# Designing a minibinder against SpoVG

The target is the bacterial putative septation protein SpoVG.

Target sequence: MEITEVRIYLREEAKLKAYATITFDGSFVVHNMRVIDGKNGLFVAMPSRKKKDGTHQDIAHPITADLRKKIEEAVLSEYNKTLANPPQRPEPPAEISSPEEFSTGNLDIATDTK

Starting binder sequence: SSEEEEEEDEAADEAAIKALLAEFADLVSENGPTYASDPAINLAFDIVQGPISDEEAIEDLKDAIKKVDPKYRPVLRRMLRVVERRAARRS

Here is the predicted structure of the unmutated complex.
Amino acid sequence: MEITEVRIYLREEAKLKAYATITFDGSFVVHNMRVIDGKNGLFVAMPSRKKKDGTHQDIAHPITADLRKKIEEAVLSEYNKTLANPPQRPEPPAEISSPEEFSTGNLDIATDTK
Amino acid sequence: SSEEEEEEDEAADEAAIKALLAEFADLVSENGPTYASDPAINLAFDIVQGPISDEEAIEDLKDAIKKVDPKYRPVLRRMLRVVERRAARRS
Repeated sequence: MEITEVRIYLREEAKLKAYATITFDGSFVVHNMRVIDGKNGLFVAMPSRKKKDGTHQDIAHPITADLRKKIEEAVLSEYNKTLANPPQRPEPPAEISSPEEFSTGNLDIATDTK
Repeated sequence: SSEEEEEEDEAADEAAIKALLAEFADLVSENGPTYASDPAINLAFDIVQGPISDEEAIEDLKDAIKKVDPKYRPVLRRMLRVVERRAARRS
């Protein structure tokens, strides 16, 4: 199982630093991971939600420590890269804090000097 | 002055919930995040910023308190009390 893409959606908050998505094998995507700044450093929380029927639902999580570590390393590596070179026009995250700020999601494929 | 007091109480509750979220995030960081802590930390963020109702949050907090490691229970109980107070004022 290979991590083939990580996308970071930065936040300007004290504890919630970013949302993240991961793509495995170019074929399966997991949304709504959170990059959280804790006392002993950044960590990644996996998505989970309570369902309408009152039962808990883990949306997705690794079942081995090795995969959890691999996911965290990949997400945090991309987070640090994104901090160094913030995207000019980030795509909307799966969860949005400010909807009106996403009006320009399309960047041209060619380098634009505008 | 009672309208001003209600606004101050709402702001105080919101600030308290945010501070408790920060405290909880620190506790999770100190102890290493696990599958058991992830639902509770995500719930805490949803209470601050998400779409869940206070009634939903109360039910979820009671459940989380039963399931988490005892080290997390005090901060979640404090959060529960603040959410219950906020819910009573809004209802």

Every structure and every effect on binding described here is a computed prediction, not a measurement.

1. The first mutant changes Ala22 to Glu and Asp63 to Ala in the starting binder, our initial reference. Ala22, in helix 1, rests against target Lys15, and Asp63, in helix 3, against target His56. With both substitutions, the binder is predicted to hold the target far less firmly, so neither is kept. No reliable pose emerges, and the two effects cannot be separated.

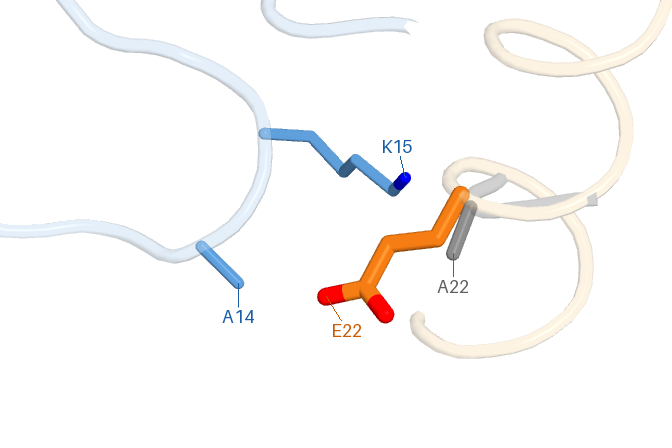
Ala22 to Glu overlaid on the reference pose, with the old side chain in gray, the new one in orange, and target Ala14 and Lys15 in blue. In every panel, a dashed line is a polar contact in that particular model; the text counts only contacts that most of the models share.

2. Leu43 to Val shortens a helix 2 side chain that has no consistent contact with the target. Predicted binding deteriorates sharply versus the reference. The mutant cannot be placed with confidence, and the contacts do not explain why. Valine branches close to the backbone, which may weaken the helix.

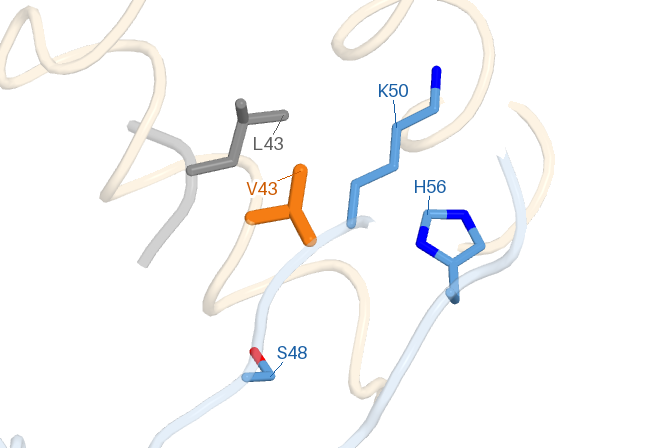
Leu43 to Val overlaid on the reference pose, near target Ser48, Lys50 and His56.

3. Glu59 to Lys reverses a charge in helix 3, where the glutamate only grazes target Lys50. The substitution is expected to leave the binder far less able to bind. Its pose is uncertain, but repulsion between the two lysines is a plausible cause.

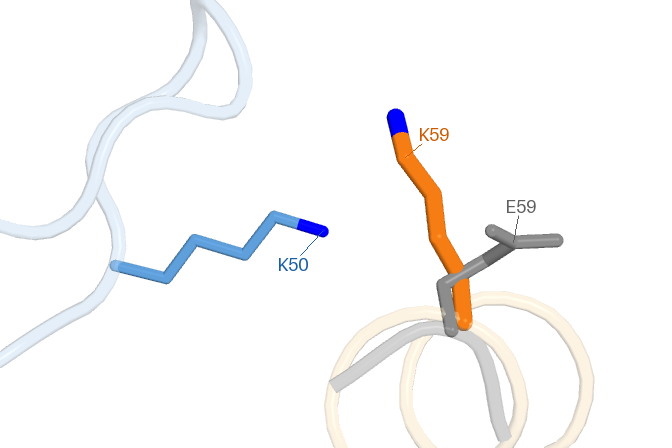
Glu59 to Lys overlaid on the reference pose, beside target Lys50.

4. Asp26 to Ala comes together with Glu59 to Ser. Asp26, in helix 1, forms a salt bridge with target Lys15 and lies against target Lys39, hydrogen bonding to its backbone, while Glu59 brushes target Lys50. In the prediction, this mutant looks like a much worse binder than the reference. It has no dependable pose. Removing acids near target lysines probably hurts, though either substitution could be responsible.

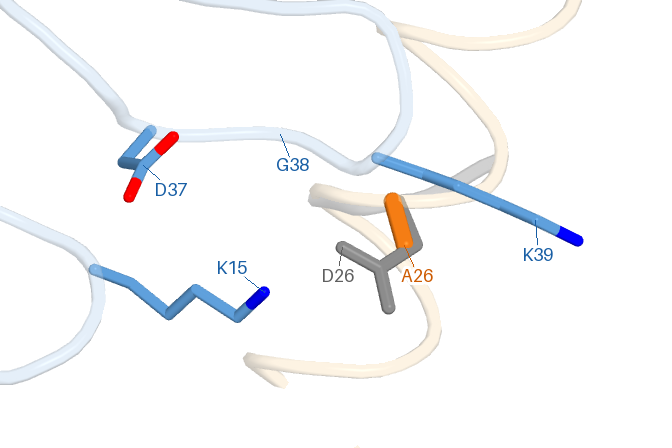
Asp26 to Ala overlaid on the reference pose, near target Lys15 and Lys39.

5. Asp26 to Ser, alone, puts a small neutral side chain in place of the acid that touches target Lys15 and Lys39. With serine here, the binder is predicted to grip the target far less firmly. No clear pose is found, which suggests that a hydroxyl cannot replace the charge and reach of aspartate.

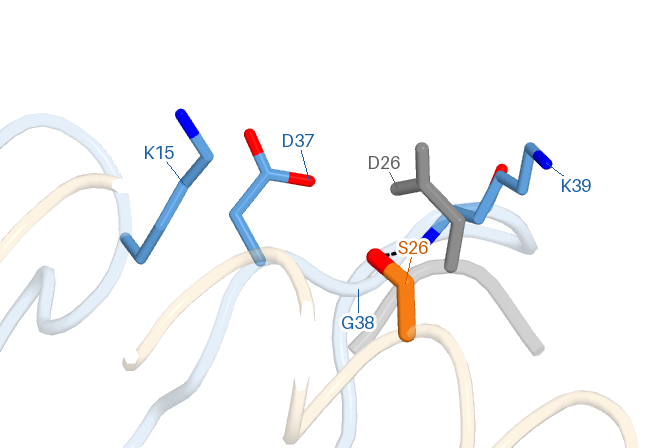
Asp26 to Ser, with target Lys15, Asp37, Gly38 and Lys39.

6. Pro33 to Trp alters the loop between helices 1 and 2, where the proline sits against target Phe43. Computed binding deteriorates versus the reference. The placement becomes unreliable, perhaps because tryptophan is too bulky or because the loop needs proline's stiffness.

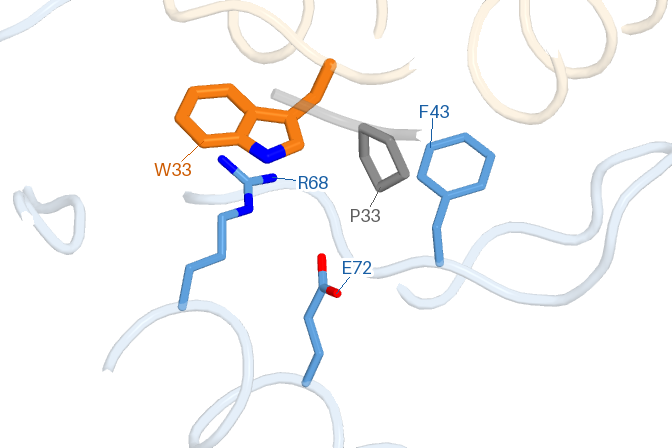
Pro33 to Trp, with target Phe43, Arg68 and Glu72.

7. Asp60 to Trp replaces a helix 3 residue that leans on target Lys50 and forms a salt bridge with it. The substitution is expected to leave the binder much less able to bind. There is no trustworthy pose to inspect, so the lost charge and the added bulk are both suspects.

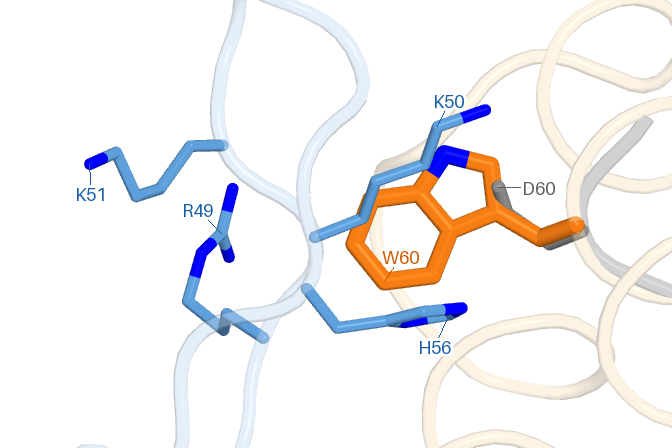
Asp60 to Trp overlaid on the reference pose, near target Lys50 and His56.

8. Pro51 to Lys changes a residue in the loop after helix 2 that makes no lasting target contact. As modelled, this mutant looks like a far better binder, and it becomes the reference. Lys51 lies near target Arg34, a like charge, which does not explain the gain. Elsewhere, binder Ser29 now nestles against target Asn40 and binder Pro33 reaches target Arg68. Binder Tyr35 leaves target Pro62 and Ile63, and binder Asn42 loses a backbone hydrogen bond to target Arg34. Removing the proline may let the helices settle differently.

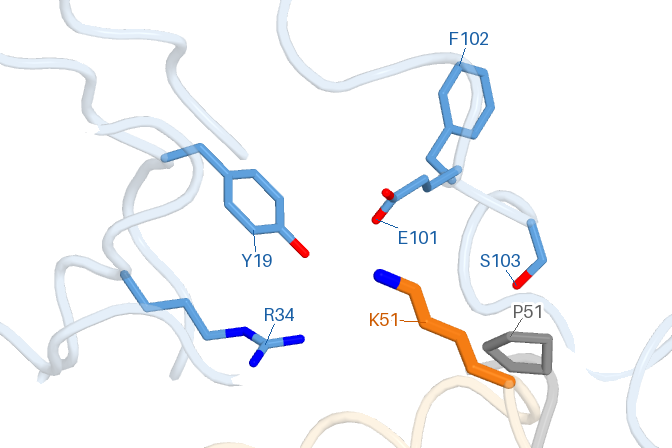
Pro51 to Lys, with the old binder overlaid on the new pose, near target Tyr19, Arg34 and Glu101.

9. Asp60 to Ser, made with Lys51 in place, replaces the acid paired with target Lys50. With this substitution, the binder is predicted to hold the target about as firmly, so the reference stays. Ser60 hydrogen bonds to the backbone of target Gly54, and binder Pro39 meets target His56. The salt bridge seems dispensable here, hinting that tryptophan's problem was size, although that mutant still had Pro51.

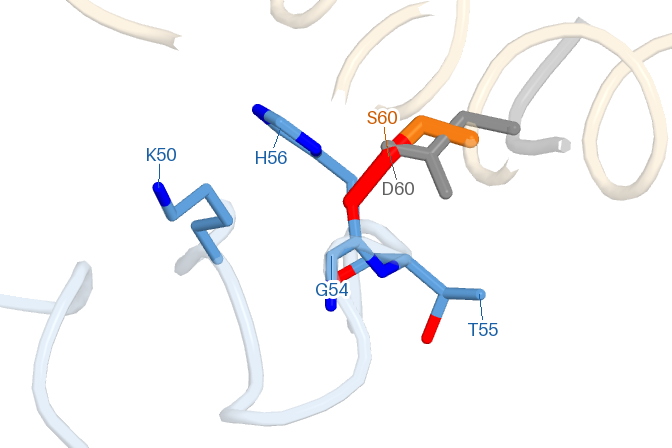
Asp60 to Ser, with target Lys50, Gly54, Thr55 and His56.

10. Tyr35 to Arg is now combined with Asp60 to Ser. Tyr35, in helix 2, lies against target His61, and Asp60 pairs with target Lys50. Predicted binding improves over the reference, and both substitutions are carried forward. Arg35 keeps the contact with target His61, adds a hydrogen bond to it, and forms a salt bridge with target Asp58. Ser60 again bonds to the backbone of target Gly54. Since serine alone made little difference, the arginine probably supplies the gain.

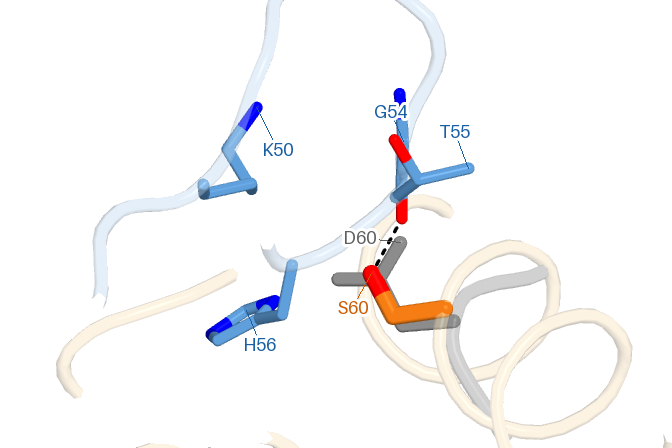
Asp60 to Ser in the double mutant, with target Lys50, Gly54, Thr55 and His56.

11. Glu7 to Ala removes a charge early in helix 1, at a position with no regular partner on the target. The substitution is expected to leave the binder about as able to bind, and it is not kept. Alanine finds no stable contact either, as fits a site outside the interface.

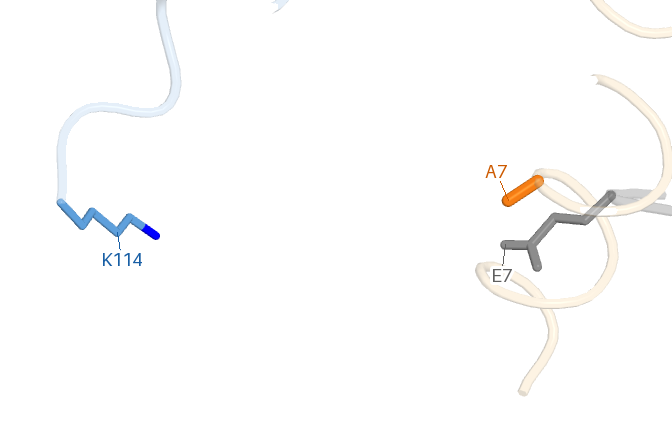
Glu7 to Ala, with target Lys114.

12. Ser29 to Pro is paired with Leu43 to Phe. Ser29, in helix 1, touches target Gly38, Asn40 and Phe43 and hydrogen bonds to the target backbone at Lys39 and Asn40. Binder Leu43 by now rests on target His56. In the prediction, this mutant looks like a far worse binder than the reference. It lacks a convincing pose. Proline removes the hydroxyl and may bend the helix, and phenylalanine may crowd its neighbors, but neither can be singled out.

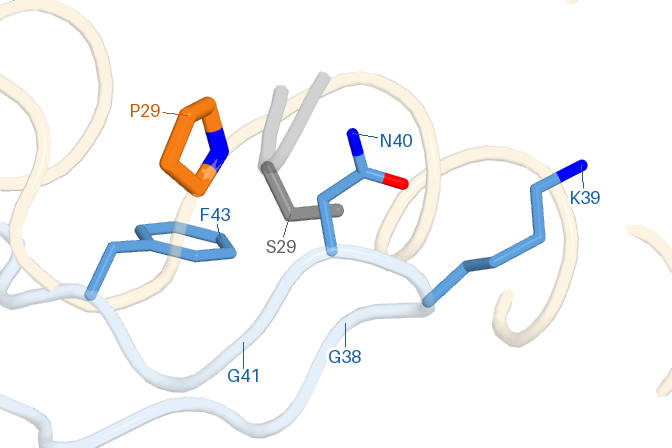
Ser29 to Pro overlaid on the reference pose, near target Gly38, Lys39, Asn40 and Phe43.

13. Glu30 to Pro changes the next residue of helix 1, which only skims target Asn40. With proline here, the binder is predicted to hold the target much less firmly. Its position on the target is unresolved. Proline could distort the helix, but losing the glutamate may matter in itself.

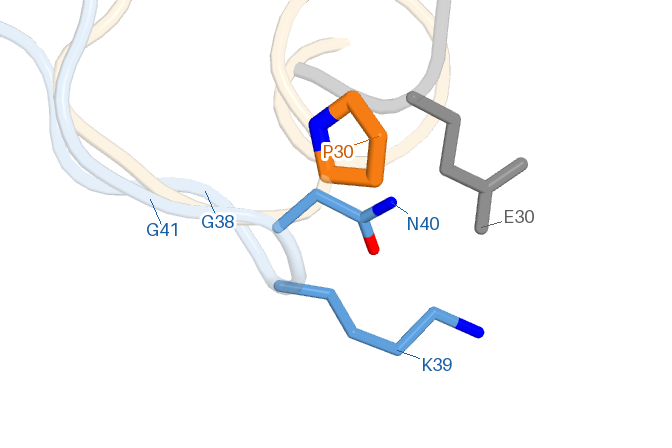
Glu30 to Pro overlaid on the reference pose, near target Lys39 and Asn40.

14. Asn42 to Val removes a helix 2 amide that hydrogen bonds to target Arg34, Ser48 and the backbone of Met46. Modelled binding deteriorates versus the reference. Valine still touches target Arg34 and Ser48, but its side chain cannot hydrogen bond. Binder Phe45 and Asp46 also lose their hold on target Arg34, and binder Ala22 leaves target Lys15. New contacts at binder Ala25 and Ser60 apparently cannot make up for the lost polar network.

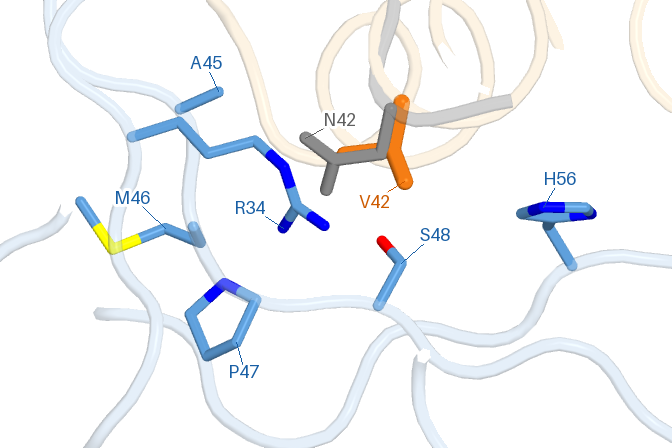
Asn42 to Val, with target Arg34, Met46 and Ser48.

15. Glu30 to Met gives the position at the edge of target Asn40 an uncharged side chain that suits helices. The substitution is expected to leave the binder far less able to bind. Again no reliable pose forms, so helix breaking cannot be the whole story at this position. Glu30 pairs with target Lys39 in the starting design, and that attraction may still count, though its slim contact in the reference does not explain so large a loss.

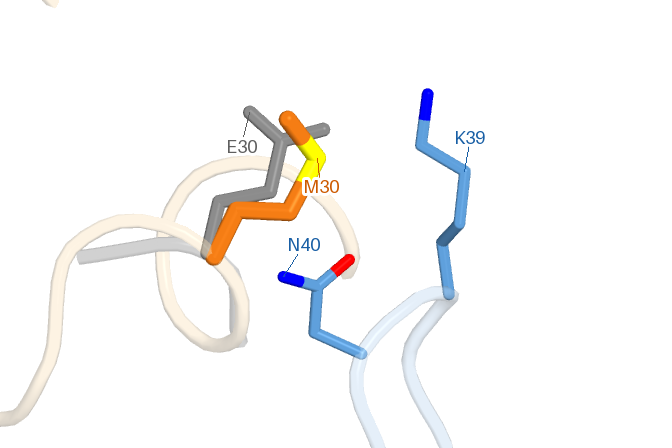
Glu30 to Met overlaid on the reference pose, near target Lys39 and Asn40.

16. Asp46 to Glu lengthens a helix 2 acid that forms a salt bridge with target Arg34 and a hydrogen bond with target His56. Predicted binding holds roughly steady, and the reference is unchanged. Glu46 only brushes those two partners. Binder Asn42 settles against target Arg34, while binder Gln49 loses its hydrogen bond to it. A nearby negative charge may be enough, even without the exact geometry.

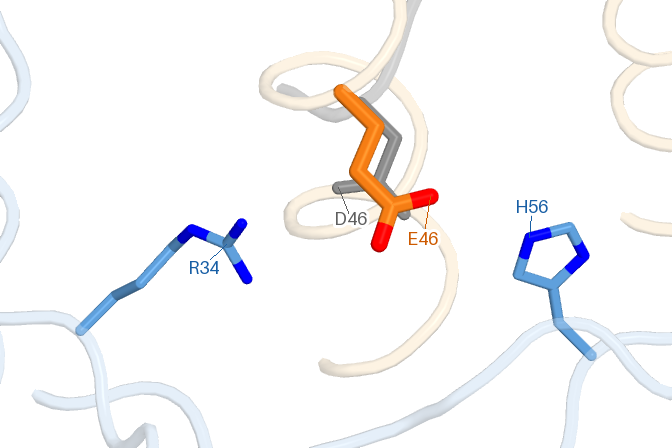
Asp46 to Glu, with target Arg34 and His56.

17. Pro39 to Val replaces a proline within helix 2 that contacts target His56. With valine, the binder is predicted to hold the target more firmly, and this mutant becomes the reference. Val39 touches both His56 and Asp58 of the target. Binder Arg35, Asn42 and Ile52 fit more closely against target Asp58, Ser48 and His56, respectively, although Arg35 gives up its hydrogen bond to target His61. Snugger packing along this target strand is the likely benefit.

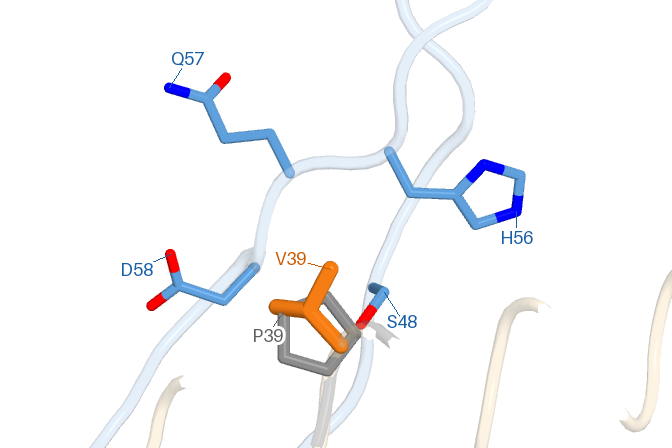
Pro39 to Val, with target Ser48, His56, Gln57 and Asp58.

18. Glu56 to Asp shortens a helix 3 acid that lies against target Lys50 in a salt bridge. As modelled, this mutant looks like neither a better nor a worse binder than the reference, and it is not adopted. Asp56 keeps the salt bridge and also touches target Gly54, while binder Ile52 slips off target His56. Either acid seems long enough for this pairing.

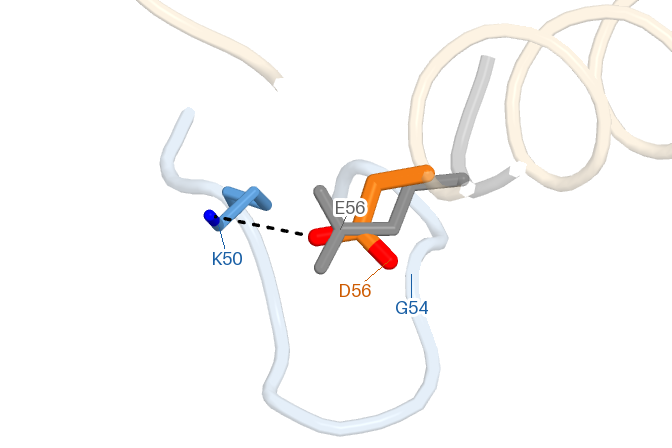
Glu56 to Asp, with target Lys50 and Gly54.

The best design overall is mutant 17, which carries Tyr35 to Arg, Pro39 to Val, Pro51 to Lys and Asp60 to Ser. It is predicted to bind far better than the starting design, and its interface is modelled with confidence.

Final binder sequence: SSEEEEEEDEAADEAAIKALLAEFADLVSENGPTRASDVAINLAFDIVQGKISDEEAIESLKDAIKKVDPKYRPVLRRMLRVVERRAARRS

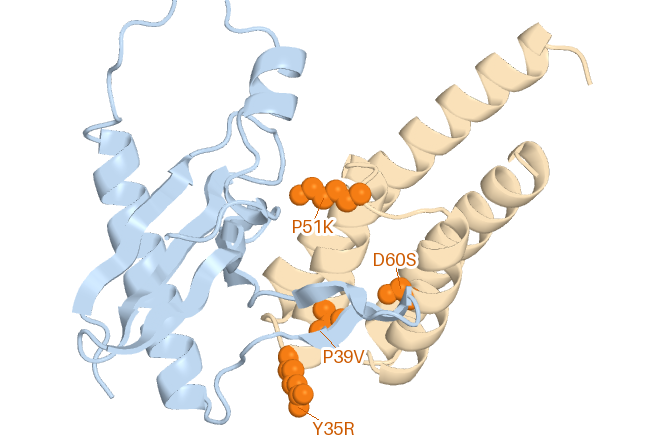
The final complex, with the target in pale blue, the binder in pale orange, and the side chains that differ from the start as orange spheres.

So what does SpoVG want from a binder? In helix 1, the predictions favor acids and a small polar residue facing the target's lysine-bearing loops. Asp26 pairs with target Lys15, Ser29 bonds to the target backbone at Lys39 and Asn40, and Glu30 sits alongside. Binder Ala25 and Val28, with Pro33 in the following loop, give target Phe43 a compact nonpolar surface.

Along helix 2, the predictions favor arginine at position 35 opposite target Asp58, valine at 39 and leucine at 43 against target His56, and asparagine at 42 for its hydrogen bonds. Binder Asp38 pairs with target Arg68, and binder Ile41 and Phe45 cover target Ile36, though these three positions are untested. Beyond this helix, lysine is strongly preferred to proline at binder position 51, possibly for the loop's shape. Either acid serves at binder positions 46 and 56, and either aspartate or serine at 60.

The changes predicted to weaken binding, and so worth avoiding, include removing the binder's acids at 26 or 30, putting lysine at 59, placing tryptophan at 33 or 60, and using valine at 42 or 43. Proline has to be judged site by site: the predictions favor keeping it at 33, replacing it at 39 and 51, and leaving it out of the end of helix 1.